Target, a heavy-metal-associated domain-containing protein from Myroides odoratus (possibly a single domain of it): MKKIFLTLGLFLVTNAAIVAQEKEQPKQVIGVKGLCEMCKKRIEKAALDVKGVRSVDWSIADQQLTVYLNPKKTTGKEVQEAVALAGHDTESVKATNEAYNNLHGCCKYER

Starting design, a minibinder of 94 residues: GPPPLSDELKEEIKKLVEATAEEKLGADPKLEKYEPTEIIVRVSNYKSEKEAKELLGDALYAFVKEKQPDGDLYFEITEEGGDLYVKLAQYPEQ

Predicted structure:
């Protein structure tokens, strides 16, 4: 990290990268729709394929993905994009109709 | 393939999981797999799966952040047959 210029009056300008890092939480709980253990494996594989993700656990009961990530390498949104690309709606990123329709029948949650 | 884990790193991971399981969960750890590219510790006889996943997850994240703040180490905690399997490995290089 570059040094912070405390003598300049606009603290926020020099802290843009720092604020972005501090806003991105390393542990996140993200809503993700799915129905079964096949969904769990699919969701978790898609999320772990994002470089910078440290760990994932998707709960069928809670419909939530717990993610530990390195904020210097990735974001919760990038994780949601990868999961949505695999066909699973997330709270901020929805799967395309094509990706959803390619899911096996037991994975076709109501959307 | 994934890069190998050093023996020193695998020993530290093993000790961390064993200590967390025994001292914080009252559970029984057993080394399940010790390979060049991954380590798996099985944790049995915990009282709550949710509590065990949280304590192991938080301990492993703190360890990974400390040991490899810029590295590719990741972990998985999966339940199977009433036991938890704690796996650590690295993402493949580009």

The site centres on the target strand running from Arg54 to Asp57, together with strand residues Lys27 and Tyr68. Around them lie the target's helical Leu48 and loops carrying Pro26, Val50 to Val53, Asn70 and Lys73. The binder meets this surface with its second helix, the loop that follows, its third strand and a loop near its C-terminus. Every structure and every effect on binding described here is a computer prediction, with nothing measured.

Each mutant is built on, and compared with, the best design so far, called the current lead.

What happens with E54S, in the binder's second helix?

Result: The replacement is predicted to improve binding greatly. Binder Glu54 has no steady partner, whereas Ser54 forms a hydrogen bond to target Lys27. Binder Asp58 also gains a backbone hydrogen bond with target Tyr68, although some contacts with target Lys73 and Leu48 disappear. The small polar side chain may let this end of the helix sit more snugly. This mutant becomes the current lead.

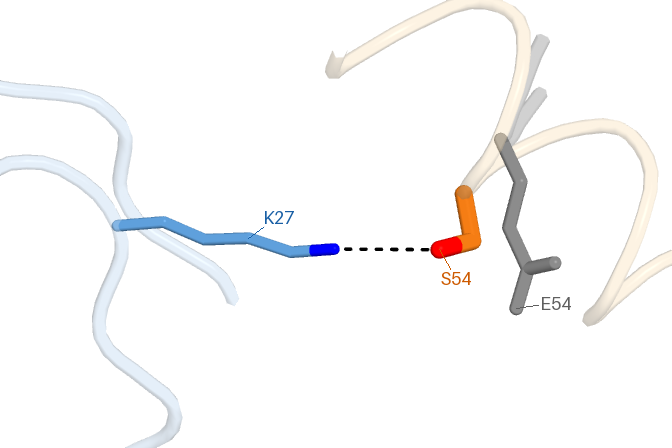
E54S beside target Lys27, with the old side chain in gray, the new one in orange and the target in blue. Each close-up shows one of several predicted models, with close polar atoms joined by dashes; only those that persist from model to model count as bonds in the text.

What does Y74A do in the binder's third strand?

Result: Predicted binding is about the same. Binder Ala74 rests against target Arg54 as the tyrosine does, so the aromatic ring appears dispensable. Binder Tyr91 loses its hydrogen bond to the backbone of target Val53 at no evident cost. The current lead keeps Tyr74.

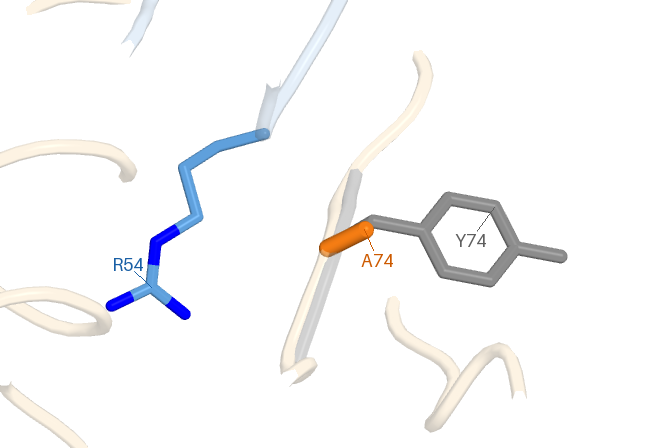
Y74A, shown with target Arg54.

How do S54L and G57E fare together in the second helix?

Result: The pair is predicted to impair binding severely and is dropped. In the current lead, binder Ser54 bonds to target Lys27 and binder Gly57 just brushes target Tyr68. The mutant cannot be placed reliably on the target, so its contacts are unknown. Leucine lacks the serine's hydroxyl, and glutamate adds bulk and charge where there was no side chain, so either could be responsible.

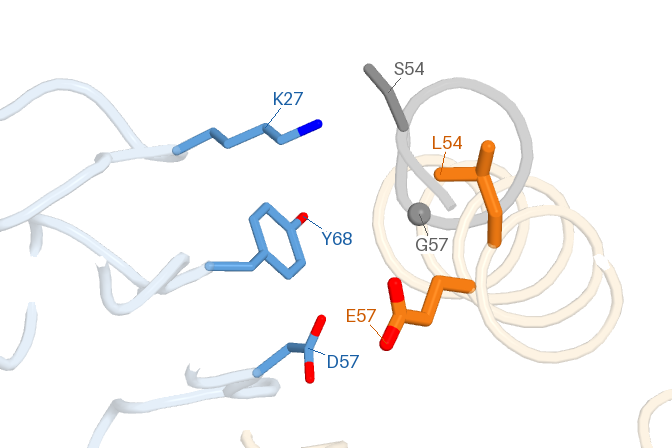
S54L and G57E, with target Lys27, Asp57 and Tyr68.

What follows from D58E, also in the second helix?

Result: This replacement is predicted to impair binding greatly. Binder Asp58 forms a salt bridge with target Lys27 and hydrogen bonds with target Tyr68, while the mutant yields no dependable model of the complex. Glutamate keeps the charge but is one methylene longer, which suggests a problem of geometry in this particular design. The current lead retains Asp58.

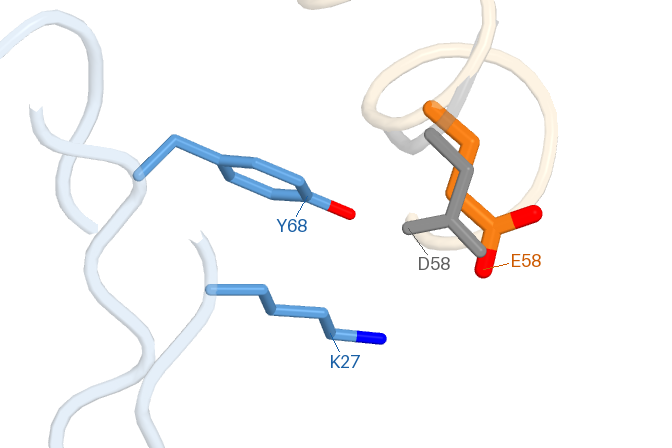
D58E, with target Lys27 and Tyr68.

What is the effect of K65M, toward the end of the second helix?

Result: K65M is predicted to improve binding by a wide margin and is carried forward. Binder Lys65 makes no lasting contact, but Met65 lies against target Arg54 and Asn70. Methionine can pack along the hydrocarbon part of an arginine, which may contribute without being the only way to improve on lysine. Elsewhere, binder Tyr91 trades its bond to target Val53 for contacts with target Asp49, and binder Glu76 now sits near the like charge of target Glu44.

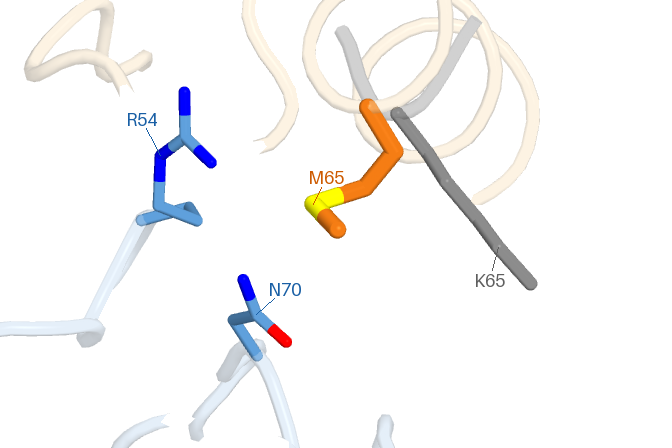
K65M, with target Arg54 and Asn70.

How does the second helix respond to G57V with V64D?

Result: Together they are predicted to impair binding sharply, and no credible bound arrangement emerges. In the current lead, binder Gly57 grazes target Tyr68 and binder Val64 packs against target Arg54. A branched side chain might crowd the first spot, and aspartate takes nonpolar surface from the second, but the two effects cannot be separated. Neither replacement is kept.

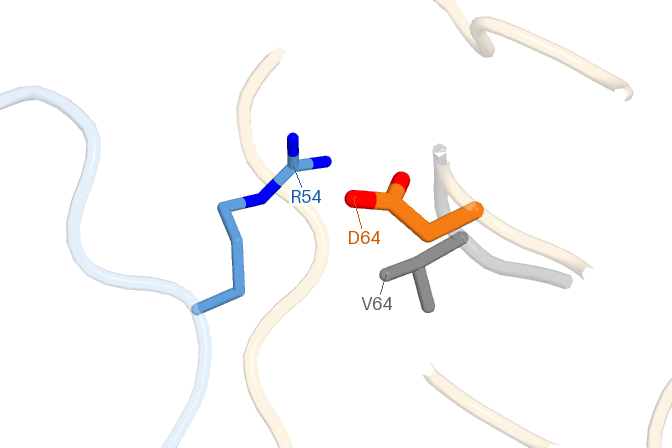
V64D with target Arg54, the mutant laid onto the earlier design's pose.

What does F75K do in the third strand?

Result: It is predicted to impair binding heavily. Binder Phe75 pairs backbone to backbone with target Arg54, makes a backbone hydrogen bond with target Ser55, and packs against target Ser55 and Tyr68. The lysine mutant has no trustworthy placement. A flexible, charged side chain probably cannot supply the packing that supports this strand pairing, and Phe75 stays in the binder.

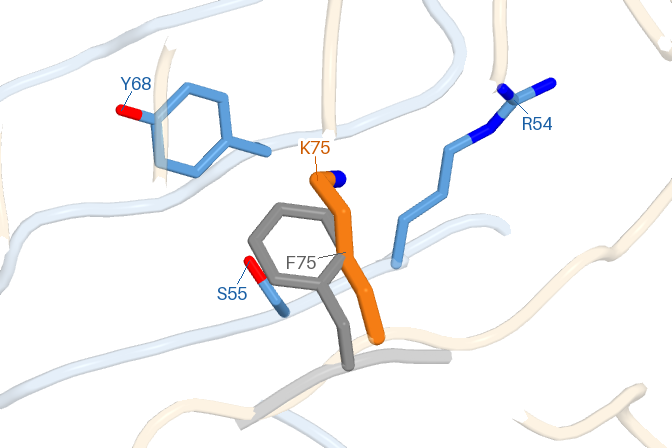
F75K, with target Arg54, Ser55 and Tyr68.

What comes of combining E76L, in the third strand, with Y91K, in the C-terminal loop?

Result: The combination is predicted to improve binding, and both replacements enter the current lead. Binder Leu76 only skims target Leu48, Ser55 and Val56, but it removes a negative charge near target Glu44. Binder Lys91 gives up the tyrosine's contacts with target Asp49, still packs against target Leu48, and hydrogen bonds to the backbone of target Leu48, Val50 and Val53. Binder Val64 adds a backbone hydrogen bond with target Arg54. Either less repulsion or lysine's fit to exposed carbonyls could account for the gain.

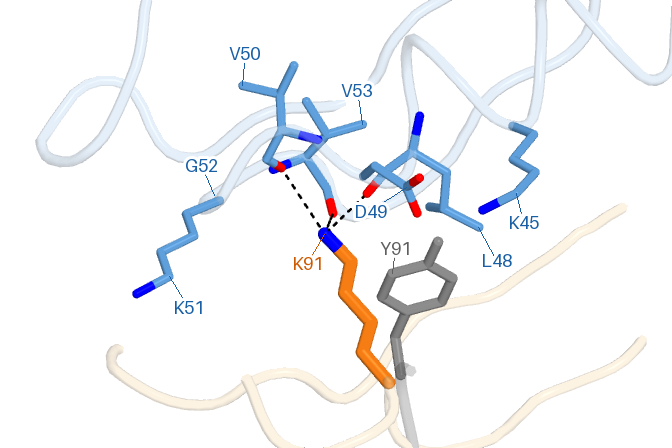
Y91K, with target Lys45 and the stretch from Leu48 to Val53.

What happens when the loop after the second helix takes both Q68Y and D72E?

Result: Binding is predicted to stay much as it is. Tyrosine at binder position 68 loses the glutamine's backbone hydrogen bond with target Arg54. Binder Asp72 hardly reaches the target, whereas Glu72 forms salt bridges with target Arg54 and Lys73, leans on target Lys51 and bonds to the backbone of target Gly52. The loop gains backbone bonds too, but binder Val64 and Met65 lose contact with target Arg54. Gains and losses may cancel, and the mutant is set aside.

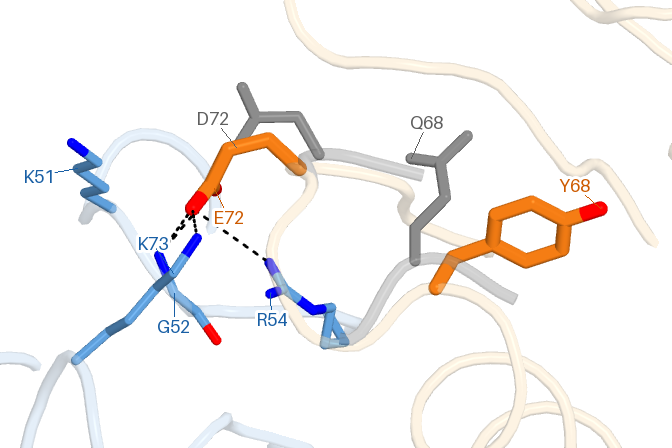
Q68Y and D72E, with target Lys51, Gly52, Arg54 and Lys73.

And Q68D alone, in the same loop?

Result: No real change in binding is predicted. Binder Asp68 makes a backbone hydrogen bond with target Arg54, just as Gln68 does, and its negative charge finds no salt bridge. Side-chain identity seems to matter little here. The current lead is unchanged.

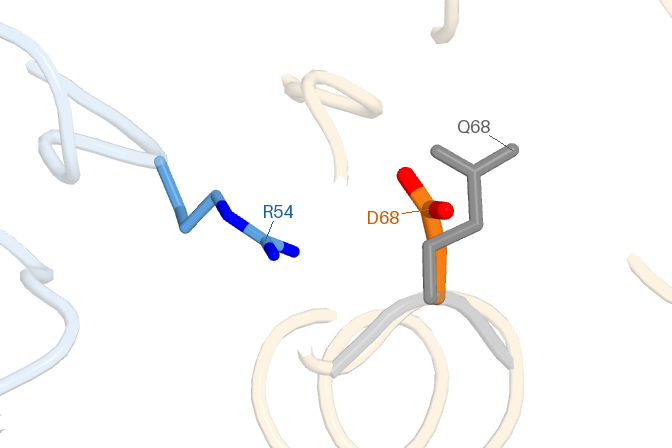
Q68D, shown with target Arg54.

How does K24R, in the first helix, fare alongside D58E, in the second?

Result: Predicted binding holds level, and neither replacement is adopted. Binder position 24 has no steady target contact as lysine or arginine. Binder Glu58 keeps the salt bridge to target Lys27 and the backbone hydrogen bond with target Tyr68, losing the other bond to that tyrosine. This contrasts with D58E alone in an earlier lead. The replacements adopted since then may make the interface more forgiving, though a role for K24R cannot be excluded.

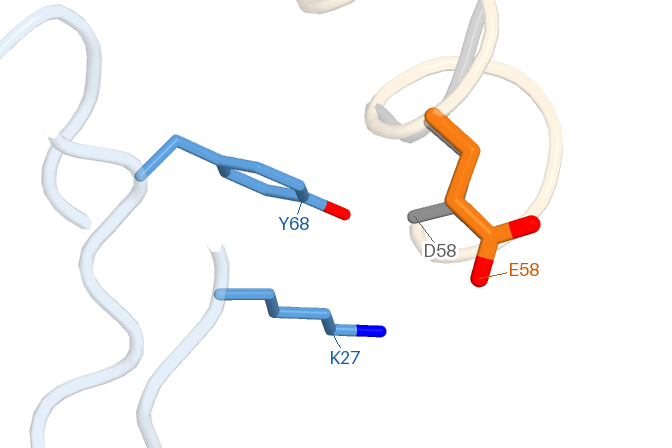
D58E in this mutant, with target Lys27 and Tyr68.

What do Y61Q, in the second helix, and L76H, in the third strand, do together?

Result: They are predicted to impair binding and are left behind. Binder Tyr61 spreads over target Pro26, Arg54, Tyr68 and Leu69. Gln61 keeps the hydrogen bond to the backbone of target Leu69 but packs only against target Tyr68. Binder His76, like the leucine, makes only glancing contact, and several contacts with target Arg54 rearrange. Lost packing at binder position 61 is a plausible cause, although this mutant does not isolate it.

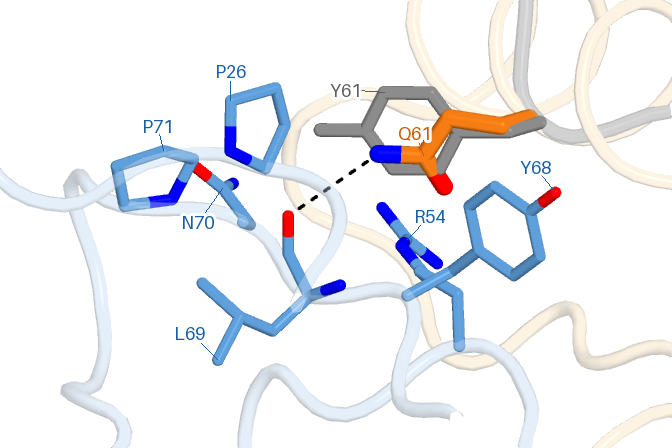
Y61Q, with target Pro26, Arg54 and Tyr68 to Pro71.

What about P4D, in the N-terminal loop, with Q90R, in the fourth strand?

Result: The pair is predicted to leave binding essentially unaltered. Neither binder position has a steady contact with the target before or after, which probably explains why the new charges make so little difference. The current lead stands.

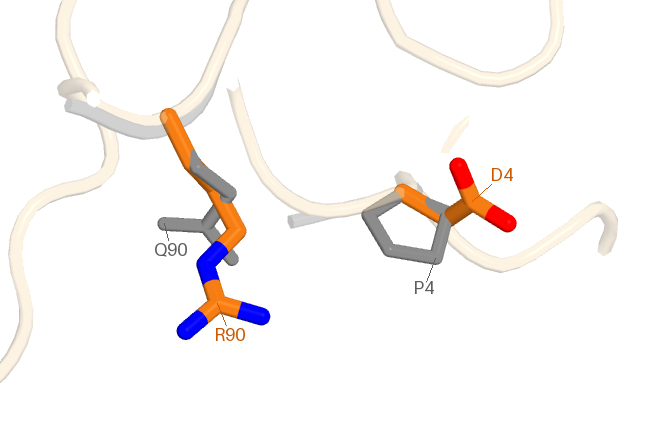
P4D and Q90R, with no target residue near enough to be drawn.

What is the outcome of G57W, in the second helix, with F75Q, in the third strand?

Result: This mutant is predicted to impair binding greatly and is discarded. Unlike the glycine, binder Trp57 packs widely, against target Ser55, Val56, Asp57, Thr66 and Tyr68. Binder Gln75 still pairs with the backbone of target Arg54 but loses the phenylalanine's packing with target Tyr68 and its backbone bond with target Ser55. Along the helix, binder Ser54, Asp58 and Tyr61 each lose a contact. The tryptophan may wedge the helix out of place, the missing phenyl ring may be the larger loss, or both may matter.

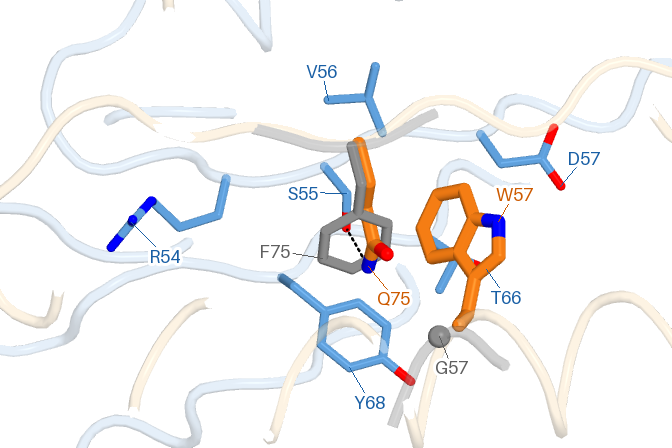
G57W and F75Q, with target Arg54 to Asp57, Thr66 and Tyr68.

What does D72Y do in the loop before the third strand?

Result: Its predicted effect on binding is neutral. Binder Asp72 lightly touches target Arg54, and Tyr72 does little more, brushing target Lys51 and Arg54. Among other shifts, binder Asp70 swaps its backbone bond with target Lys73 for packing and a salt bridge. The ring seems to find no surface to settle on, and the current lead keeps Asp72.

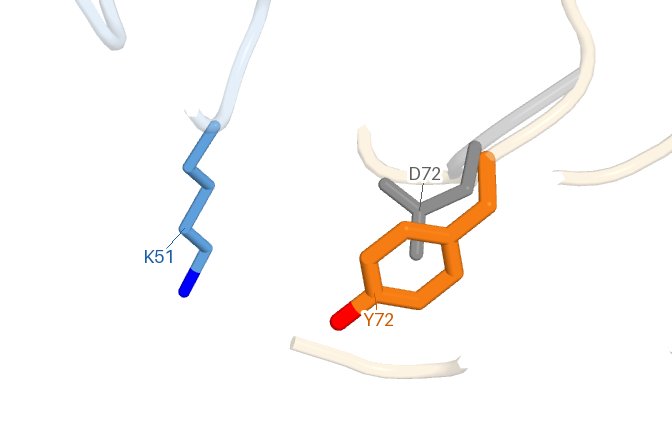
D72Y, shown with target Lys51.

How does Y61M fare in the second helix?

Result: Binding is predicted to be comparable to that of the current lead. Binder Met61 still packs against target Arg54, Tyr68 and Leu69, though it loses the tyrosine's contact with target Pro26 and its bond to the backbone of target Leu69. A sizeable nonpolar side chain appears sufficient, even without a ring. The replacement is not carried forward.

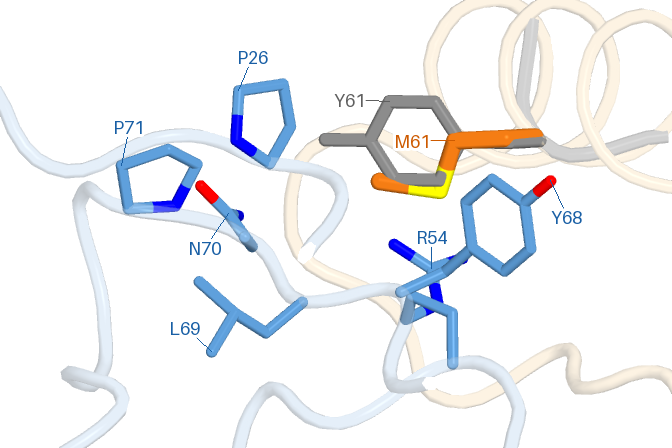
Y61M, with target Pro26, Arg54 and Tyr68 to Pro71.

And Y61F at the same position?

Result: Predicted binding again scarcely moves. Binder Phe61 preserves the packing with target Pro26, Arg54, Tyr68 and Leu69 and loses only the hydrogen bond. Taken with the methionine and glutamine mutants, this suggests that nonpolar coverage matters more here than the hydroxyl. Tyr61 remains in the current lead.

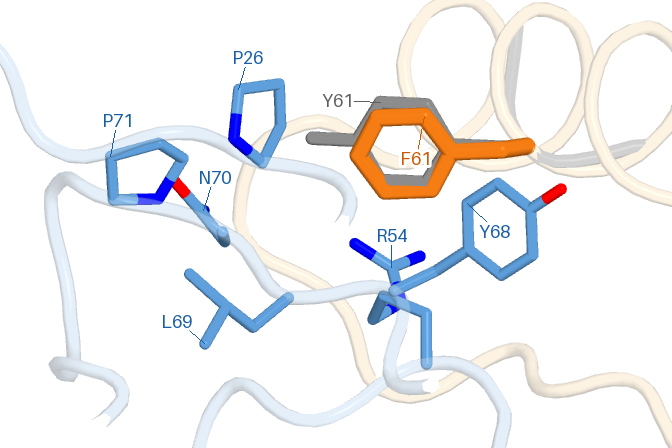
Y61F, with target Pro26, Arg54 and Tyr68 to Pro71.

What follows from M65R, late in the second helix?

Result: The mutant is predicted to bind about as well as the current lead, which keeps Met65. Binder Arg65 only grazes target Arg54, whereas methionine packs against target Arg54 and Asn70. Since arginine also restores a positive charge, neither packing nor charge removal fully explains the earlier gain from K65M. The contacts leave open why lysine fares less well than both.

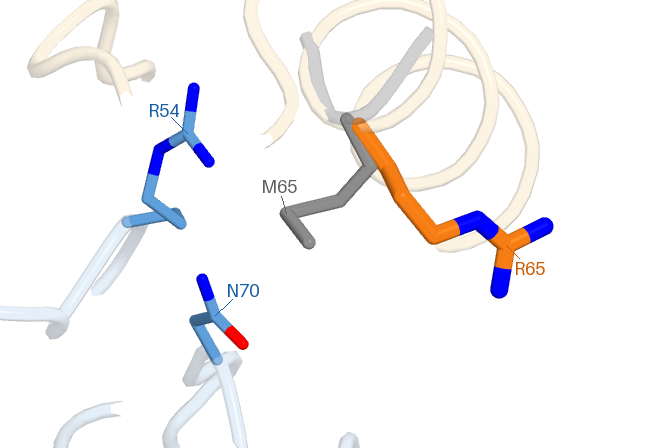
M65R, with target Arg54 and Asn70.

What does K91L do in the C-terminal loop?

Result: It is predicted neither to improve nor to impair binding appreciably, and it is not kept. Binder Leu91 still packs against target Leu48 but cannot make lysine's hydrogen bonds to the backbone of target Leu48, Val50 and Val53. Around target Arg54, binder Pro69 and Gly71 gain backbone bonds while binder Tyr61 and Val64 each lose a contact. The lysine's bonds thus appear dispensable, a reason for caution in crediting them with the gain from E76L and Y91K.

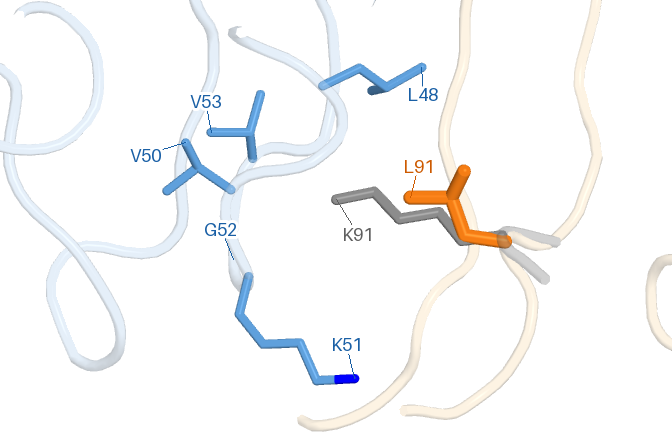
K91L, with target Leu48 and Val50 to Val53.

The best design overall carries E54S, K65M, E76L and Y91K. It is predicted to bind far better than the starting design, and its interface is modelled with confidence.

Final design: GPPPLSDELKEEIKKLVEATAEEKLGADPKLEKYEPTEIIVRVSNYKSEKEAKSLLGDALYAFVMEKQPDGDLYFLITEEGGDLYVKLAQKPEQ

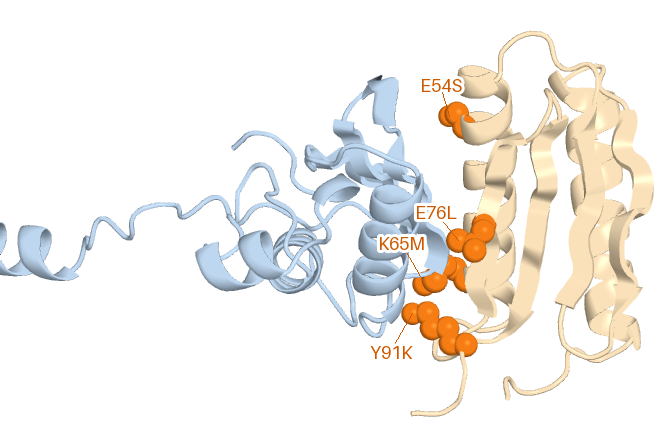
The whole final complex, with the target in pale blue, the binder in pale orange and the side chains that differ from the start as orange spheres.

For this target, the predictions favor a binder that pairs a strand with the backbone at target Arg54 and Ser55 and covers the surface around target Arg54 and Tyr68 with nonpolar side chains. Phenylalanine is the favored residue among those tried at binder position 75. Binder position 61 calls for a large, mostly hydrophobic side chain, with tyrosine, phenylalanine and methionine serving about equally.

Facing target Lys27, the predictions favor a small hydrogen-bonding serine at binder position 54 and an acid at 58, where aspartate is the safer choice. Methionine or arginine is preferred to lysine at binder position 65. Near target Leu48, leucine at binder position 76 works with either lysine or leucine at 91. Binder positions 68, 72 and 74 tolerate varied side chains, and extra salt bridges from the loop bring no net predicted gain.

The predictions argue against lysine at binder position 75 and, less directly, against glutamine at 61 or 75, leucine at 54 and aspartate at 64, each seen only alongside another replacement. Binder position 57 is best left as glycine, since every mutant that enlarges it is predicted to impair binding greatly, although each of those also carries a second change.